# Tuning an antibody against a fungal inhibitor I9 domain

The target is an inhibitor I9 domain-containing protein from Conidiobolus coronatus.

Target sequence: MESHGLYIITLKEKKDIQLLEDIKSKVLDSVKNLGGNIVENDHNITAAEAEINNVLFVNLPHDDYDKLLDNPHVETVAPLVVV

Starting antibody Fv, with its heavy chain (HC) and light chain (LC) each numbered sequentially: VH: QVQLVQSGAEVKKPGSSVKVSCKASGGTYTLFLIGWVRQAPGQGLEWVGSVLQNLSYTNYARKFQGRVTITADKSSNIAYMELTSLRFEDTAVYYCARFKIYMPGSPGSNHQAKENVWGQGTTVTVSS VL: QSALTQPPSASGSPGQSVTISCTGTYNDTDKRISVSWYQQHAGKVPKLMIFEVSKRASGVPDRFSGSKSGNTASLTVSGLQAEDEADYYCSSGEHGQPENVFGGGTKLTVL

All structures and binding effects here are a prediction model's educated guesses, not measurements.

## 1. HC Leu55→Ile

For binding to the target, HC Leu55→Ile is predicted to be neutral. This CDR-H2 leucine rests on target Asn41 and Phe57, and isoleucine keeps both while adding Val39. Nearby, HC Leu52 reaches target Phe57, and HC Lys74 forms a salt bridge with target Glu49. These additions bring no clear benefit, so the starting design remains the parent sequence, the best so far.

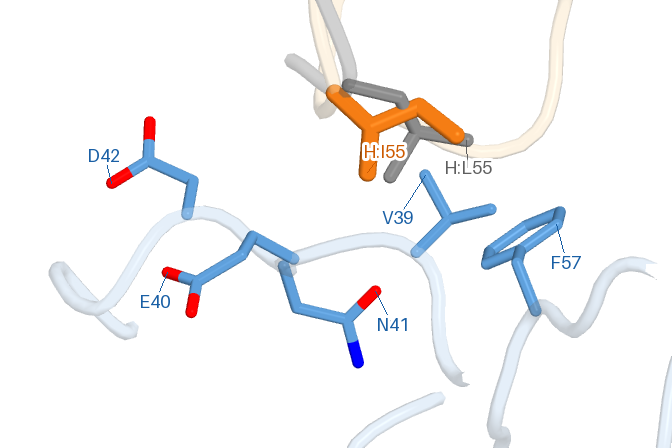
HC Leu55→Ile beside target Val39, Asn41 and Phe57, with the old side chain gray, the new one orange and target residues blue. Here and below, any dashes link polar atoms that lie close in one sampled model; the text goes by what most predictions agree on, which may be fewer bonds.

## 2. HC Leu33→Asp, Asn54→Asp, Phe99→Ile and Ile101→Val

This candidate is modelled as a worse binder than the parent sequence and is dropped. In the parent sequence, HC Leu33 grazes target Val82, while HC Asn54, Phe99 and Ile101 lie against target Ile45, Val82 and Leu80, respectively. The variant cannot be placed reliably. Added charge and smaller side chains plausibly suit these hydrophobic partners poorly, but no single swap can be blamed.

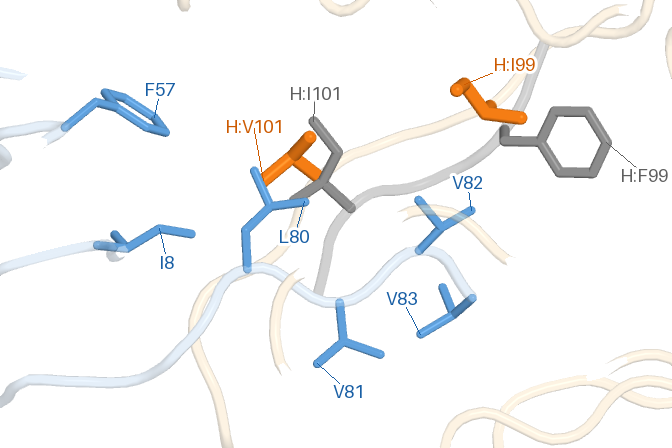
HC Phe99→Ile and Ile101→Val, overlaid on the earlier pose near target Leu80 and Val82.

## 3. HC Lys100→Met

What HC Lys100→Met does, basically, is leave predicted binding as it was. Either residue in this CDR-H3 position makes a main-chain hydrogen bond with target Val83, which probably explains why the charge is dispensable. Lysine stays.

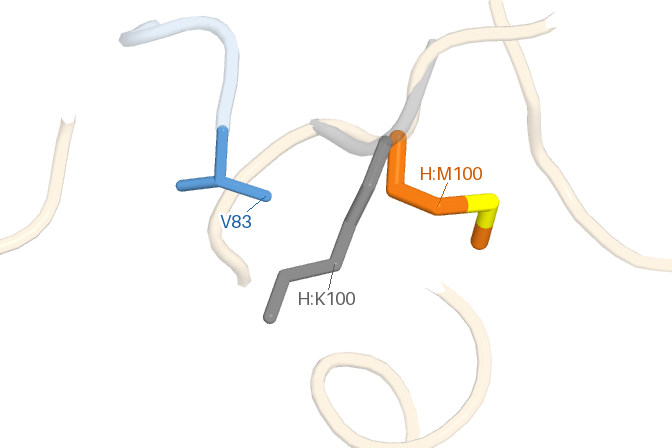
HC Lys100→Met next to target Val83.

## 4. HC Thr30→Tyr

The computed effect of HC Thr30→Tyr is neutral. Neither residue at this CDR-H1 site holds a lasting contact with the target, so the ring apparently has nothing to work with. The swap is not kept.

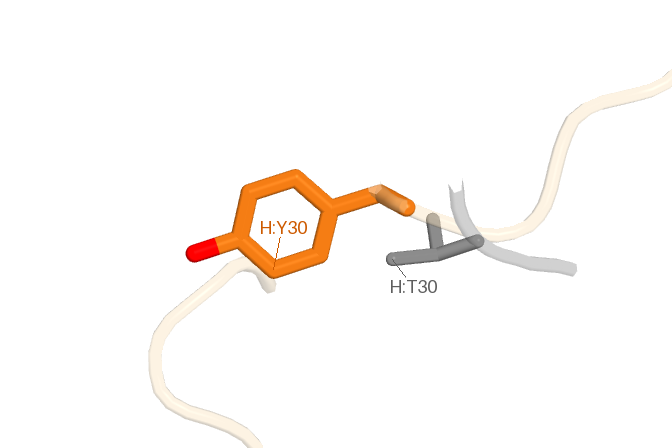
HC Thr30→Tyr, with the old binder overlaid on the new pose and no target residue near enough to draw.

## 5. HC Leu52→Met, Leu55→Tyr and His111→Asn; LC His95→Tyr

This candidate is expected to bind about as well as the parent sequence. HC Leu52 only brushes target Leu6 and Leu80, whereas methionine settles against Phe57 and Leu80. HC Tyr55 adds target Val39, HC position 111 stays unengaged, and new polar links reach target Asp42, Asn44 and Glu49. LC Tyr95 keeps target Pro79 but loses Val81. Gains and losses may cancel, and nothing is adopted.

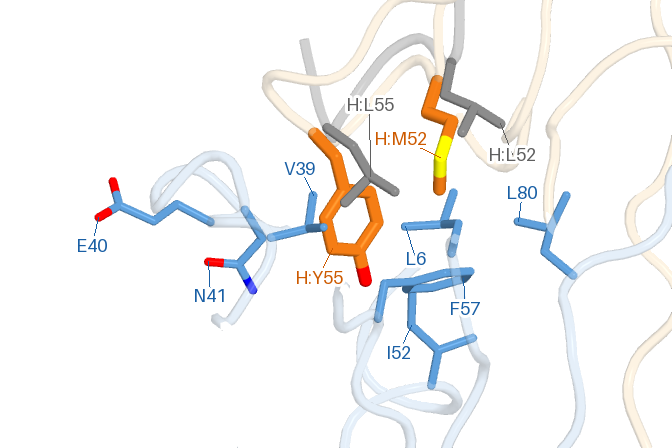
HC Leu52→Met and Leu55→Tyr among target Val39, Asn41, Phe57 and Leu80.

## 6. LC Ser34→Leu

LC Ser34→Leu essentially leaves modelled binding unchanged. The CDR-L1 serine skims target Val81, Val82 and Val83, while leucine leans on Val83. Pairing leucine with valine is chemically sensible but offers no evident advantage here, so serine remains.

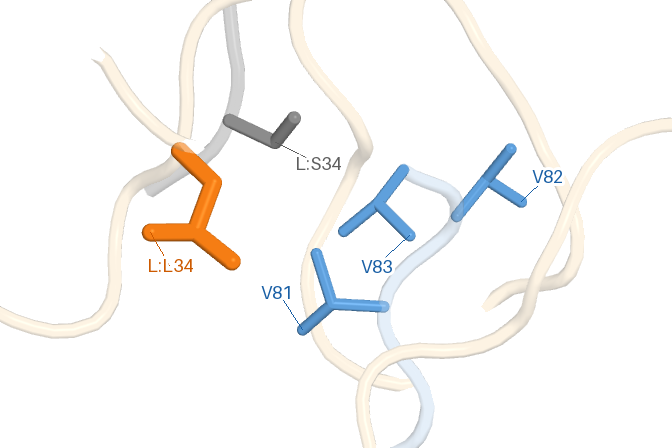
LC Ser34→Leu beside target Val81, Val82 and Val83.

## 7. HC Ser109→Leu

For binding, HC Ser109→Leu is predicted to be beneficial. The CDR-H3 serine has no stable partner on the target, but leucine reaches Ile52 in a target loop. Burying hydrophobic surface at a previously idle position likely explains the gain. The swap enters the parent sequence.

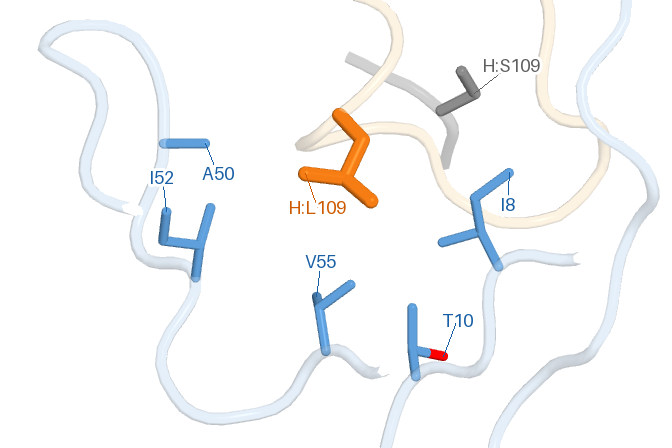
HC Ser109→Leu near target Thr10, Ile52 and Val55, with the old binder overlaid on the new pose.

## 8. HC Tyr29→Phe, Thr30→Lys and Leu52→Gly; LC Gly96→Phe

This candidate is computed to be a far worse binder than the parent sequence and is discarded. The original HC residues make only glancing contacts: position 29 with target Ala48 and Glu49, 30 with Thr46, and 52 with Leu6 and Leu80. LC Gly96 in CDR-L3, however, forms main-chain hydrogen bonds with target Leu6 and Leu80. A bulky ring may prevent that close approach, although simultaneous swaps and the lack of a trustworthy pose leave this uncertain.

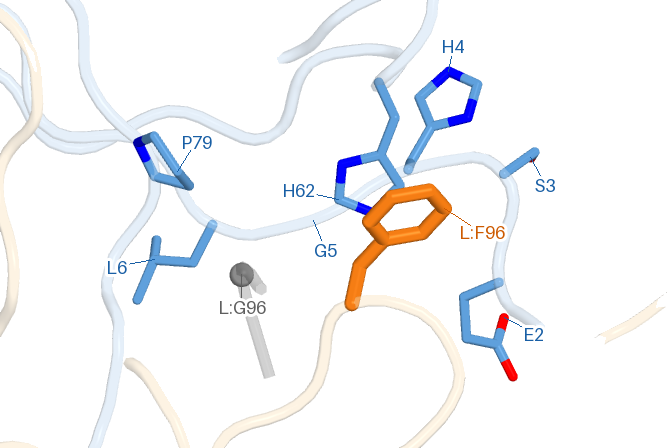
LC Gly96→Phe, overlaid on the earlier pose near target Gly5, Leu6 and Pro79.

## 9. HC Ile101→Leu

What HC Ile101→Leu does is leave expected binding where it was. Leucine preserves the contact with target Leu80 and adds Val82. This spot seems to accept either similarly sized hydrophobic residue, and isoleucine is retained.

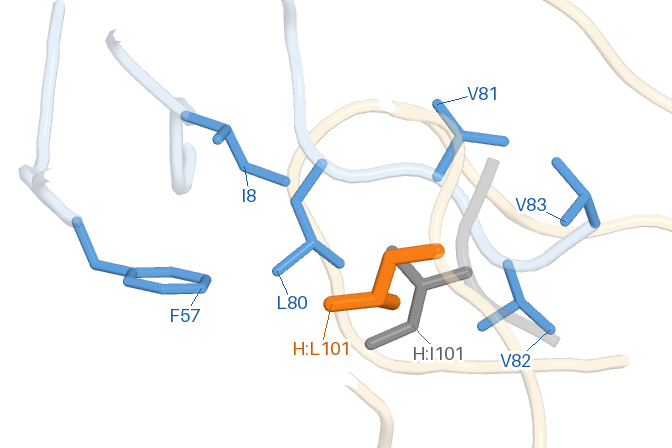
HC Ile101→Leu among target Phe57, Leu80 and Val82.

## 10. HC Ser56→Asn

HC Ser56→Asn is neutral for predicted binding. The CDR-H2 serine makes no consistent contact, and asparagine only grazes target Glu40, probably too lightly to matter. The parent sequence stands.

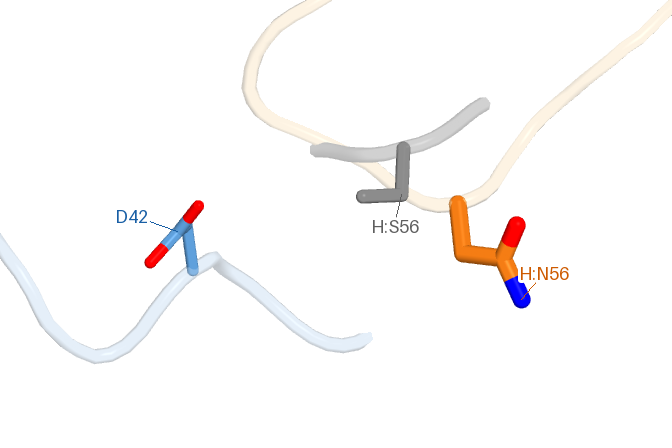
HC Ser56→Asn near target Asp42.

## 11. HC Lys100→Pro, Met103→Pro and Pro104→Ala; LC His95→Pro

This candidate is modelled as a better binder than the parent sequence, and all its swaps carry forward. HC Pro100 preserves the backbone bond and packing with target Val83, and HC Pro103 still meets target Ile8. HC position 104 trades contact with target Ala78 for packing and a main-chain hydrogen bond with Pro79. LC Pro95 keeps target Pro79 but releases Val81, which HC Tyr102 now lies against, while HC Ile101 gains target Phe57 and Val82.

Alanine supplies a backbone NH that proline lacks, and the new prolines may stiffen the loops in a useful shape. Both explanations are plausible, but the credit belongs to the set.

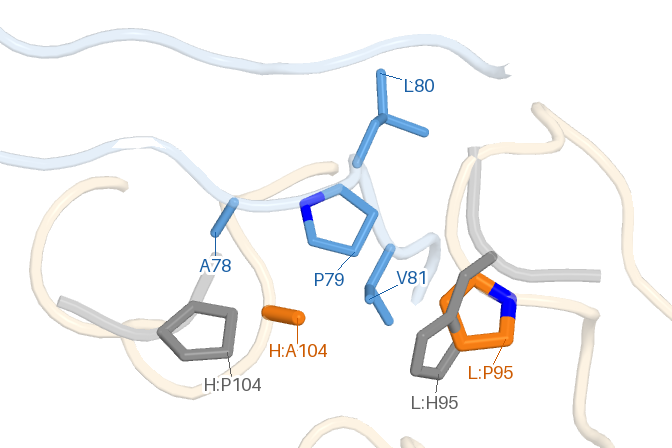
LC His95→Pro and HC Pro104→Ala along target Ala78 to Val81.

## 12. HC Leu31→Asn

Put simply, HC Leu31→Asn reduces predicted binding. The CDR-H1 leucine nestles against target Ile52 and Phe57, which asparagine hardly reaches. A polar amide is presumably a poor cover for this greasy patch, so leucine stays.

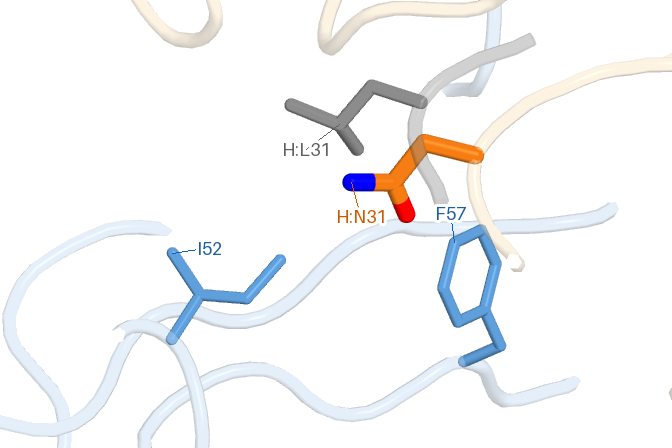
HC Leu31→Asn facing target Ile52 and Phe57.

## 13. HC Leu55→Ile and Tyr57→Arg; LC Arg32→Ile and Asn100→Arg

Together, these swaps are neutral for computed binding and are not kept. HC Ile55 loses target Asn41, and HC Arg57 loosens the tyrosine's hold on target Leu6 and Val39. LC Ile32 gives up target Tyr65 and Pro79, while LC Arg100 shifts a hydrogen bond from the backbone of target Val83 to that of Val82.

Elsewhere, LC Glu94 leaves target Met1. New contacts, from HC Leu52 to target Phe57 and from LC Ser36 to target Val83, may offset the losses.

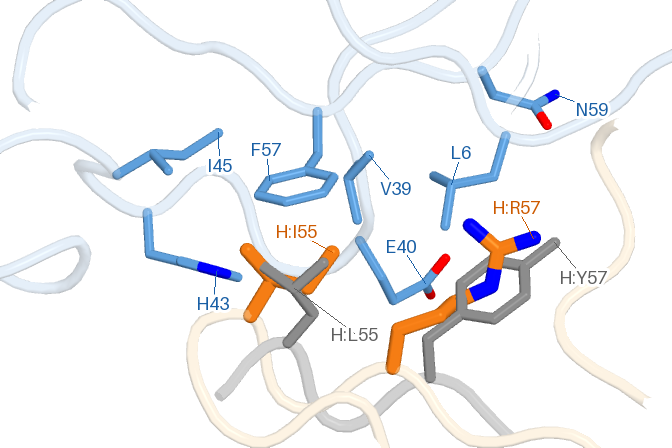
HC Leu55→Ile and Tyr57→Arg near target Leu6, Val39 and Phe57.

## 14. LC Gln97→Glu

The LC Gln97→Glu variant is predicted to be as good a binder as the parent sequence. Both residues only skirt target Glu2, His4, Leu80 and Val82, with a faint contact moving from Gly5 to His62. The new charge appears to find no firm partner, and glutamine remains.

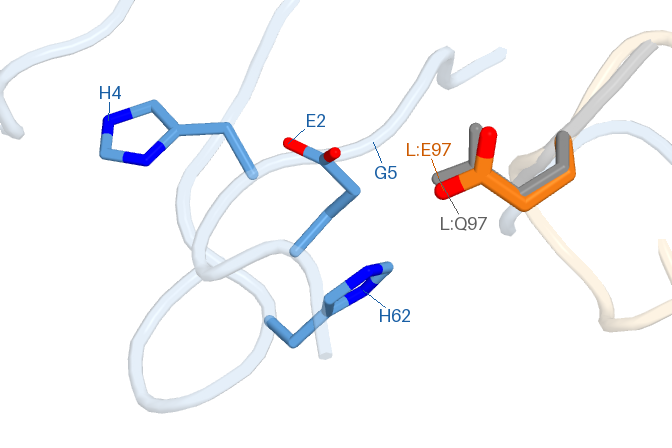
LC Gln97→Glu near target Glu2, His4 and His62.

## 15. HC Leu55→Ile, Pro100→Gln and Ile101→Thr; LC Ser34→Asp

What these swaps do is sharply reduce modelled binding, so they are dropped. HC Thr101 holds target Leu80 but loses Phe57 and Val82. HC Gln100 keeps the backbone bond to target Val83 without the packing, LC Asp34 retreats from target Val81, and HC Ile55 exchanges target Phe57 for Glu40. Although HC Phe99 gains target Val83, LC Tyr38 and Leu48 lose it, and LC Arg32 loses target Pro79.

Polar groups along the target's hydrophobic tail are a likely cause. Only HC Leu55→Ile has been tried alone, with little effect on an earlier parent sequence.

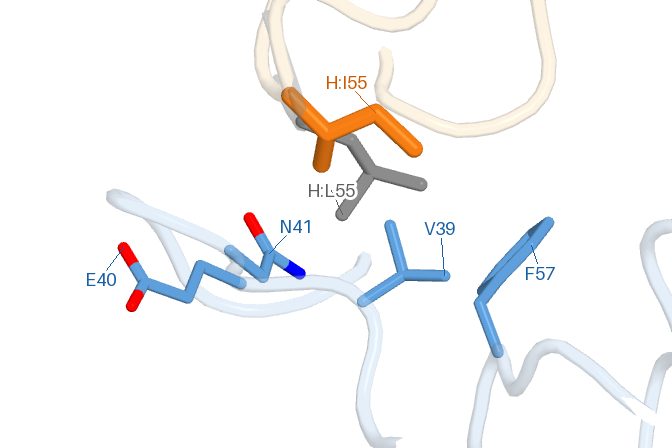
HC Leu55→Ile beside target Val39, Glu40, Asn41 and Phe57.

## 16. LC Glu94→Leu

For binding, LC Glu94→Leu is expected to be neutral. The CDR-L3 glutamate touches target Met1, whereas leucine has no persistent partner. Contact with a possibly mobile chain end seems worth little, and the parent sequence is unchanged.

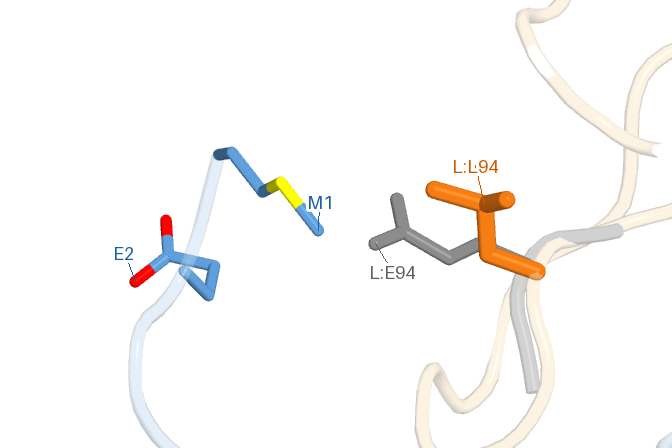
LC Glu94→Leu near target Met1 and Glu2.

## What the target wants

The best design is candidate 11, which combines HC Ser109→Leu with HC Lys100→Pro, Met103→Pro and Pro104→Ala and LC His95→Pro. Its predicted binding is far better than the starting design's, with moderate confidence in the modelled interface.

Final sequence: VH: QVQLVQSGAEVKKPGSSVKVSCKASGGTYTLFLIGWVRQAPGQGLEWVGSVLQNLSYTNYARKFQGRVTITADKSSNIAYMELTSLRFEDTAVYYCARFPIYPAGSPGLNHQAKENVWGQGTTVTVSS VL: QSALTQPPSASGSPGQSVTISCTGTYNDTDKRISVSWYQQHAGKVPKLMIFEVSKRASGVPDRFSGSKSGNTASLTVSGLQAEDEADYYCSSGEPGQPENVFGGGTKLTVL

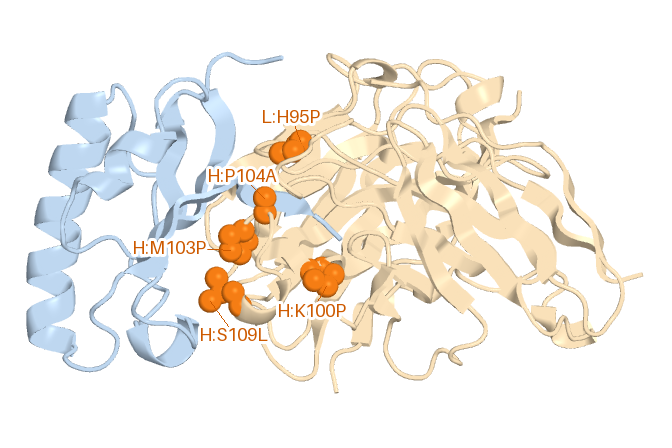
The final complex, with the target pale blue, the binder pale orange and side chains that differ from the start as orange spheres.

The predictions favor a binder that grips the target's C-terminal stretch, Pro79 to Val83, through backbone hydrogen bonds and hydrophobic packing. HC Pro100, Tyr102 and Ala104 and LC Gly96 supply the backbone pairing, while HC Phe99 and an isoleucine or leucine at HC 101 supply nonpolar bulk. The new prolines and alanine are supported only as a group.

Around this core, the predictions favor leucine at HC 31, against target Ile52 and Phe57, and at HC 109, which rests on target Thr10 in the final model. HC 55 accepts leucine or isoleucine, and HC 30 and 56 and LC 94 and 97 tolerate the single swaps tried. The predictions argue against replacing core hydrophobic residues with small polar ones and, more tentatively, against aspartate near the target's terminal valines or bulk at LC Gly96.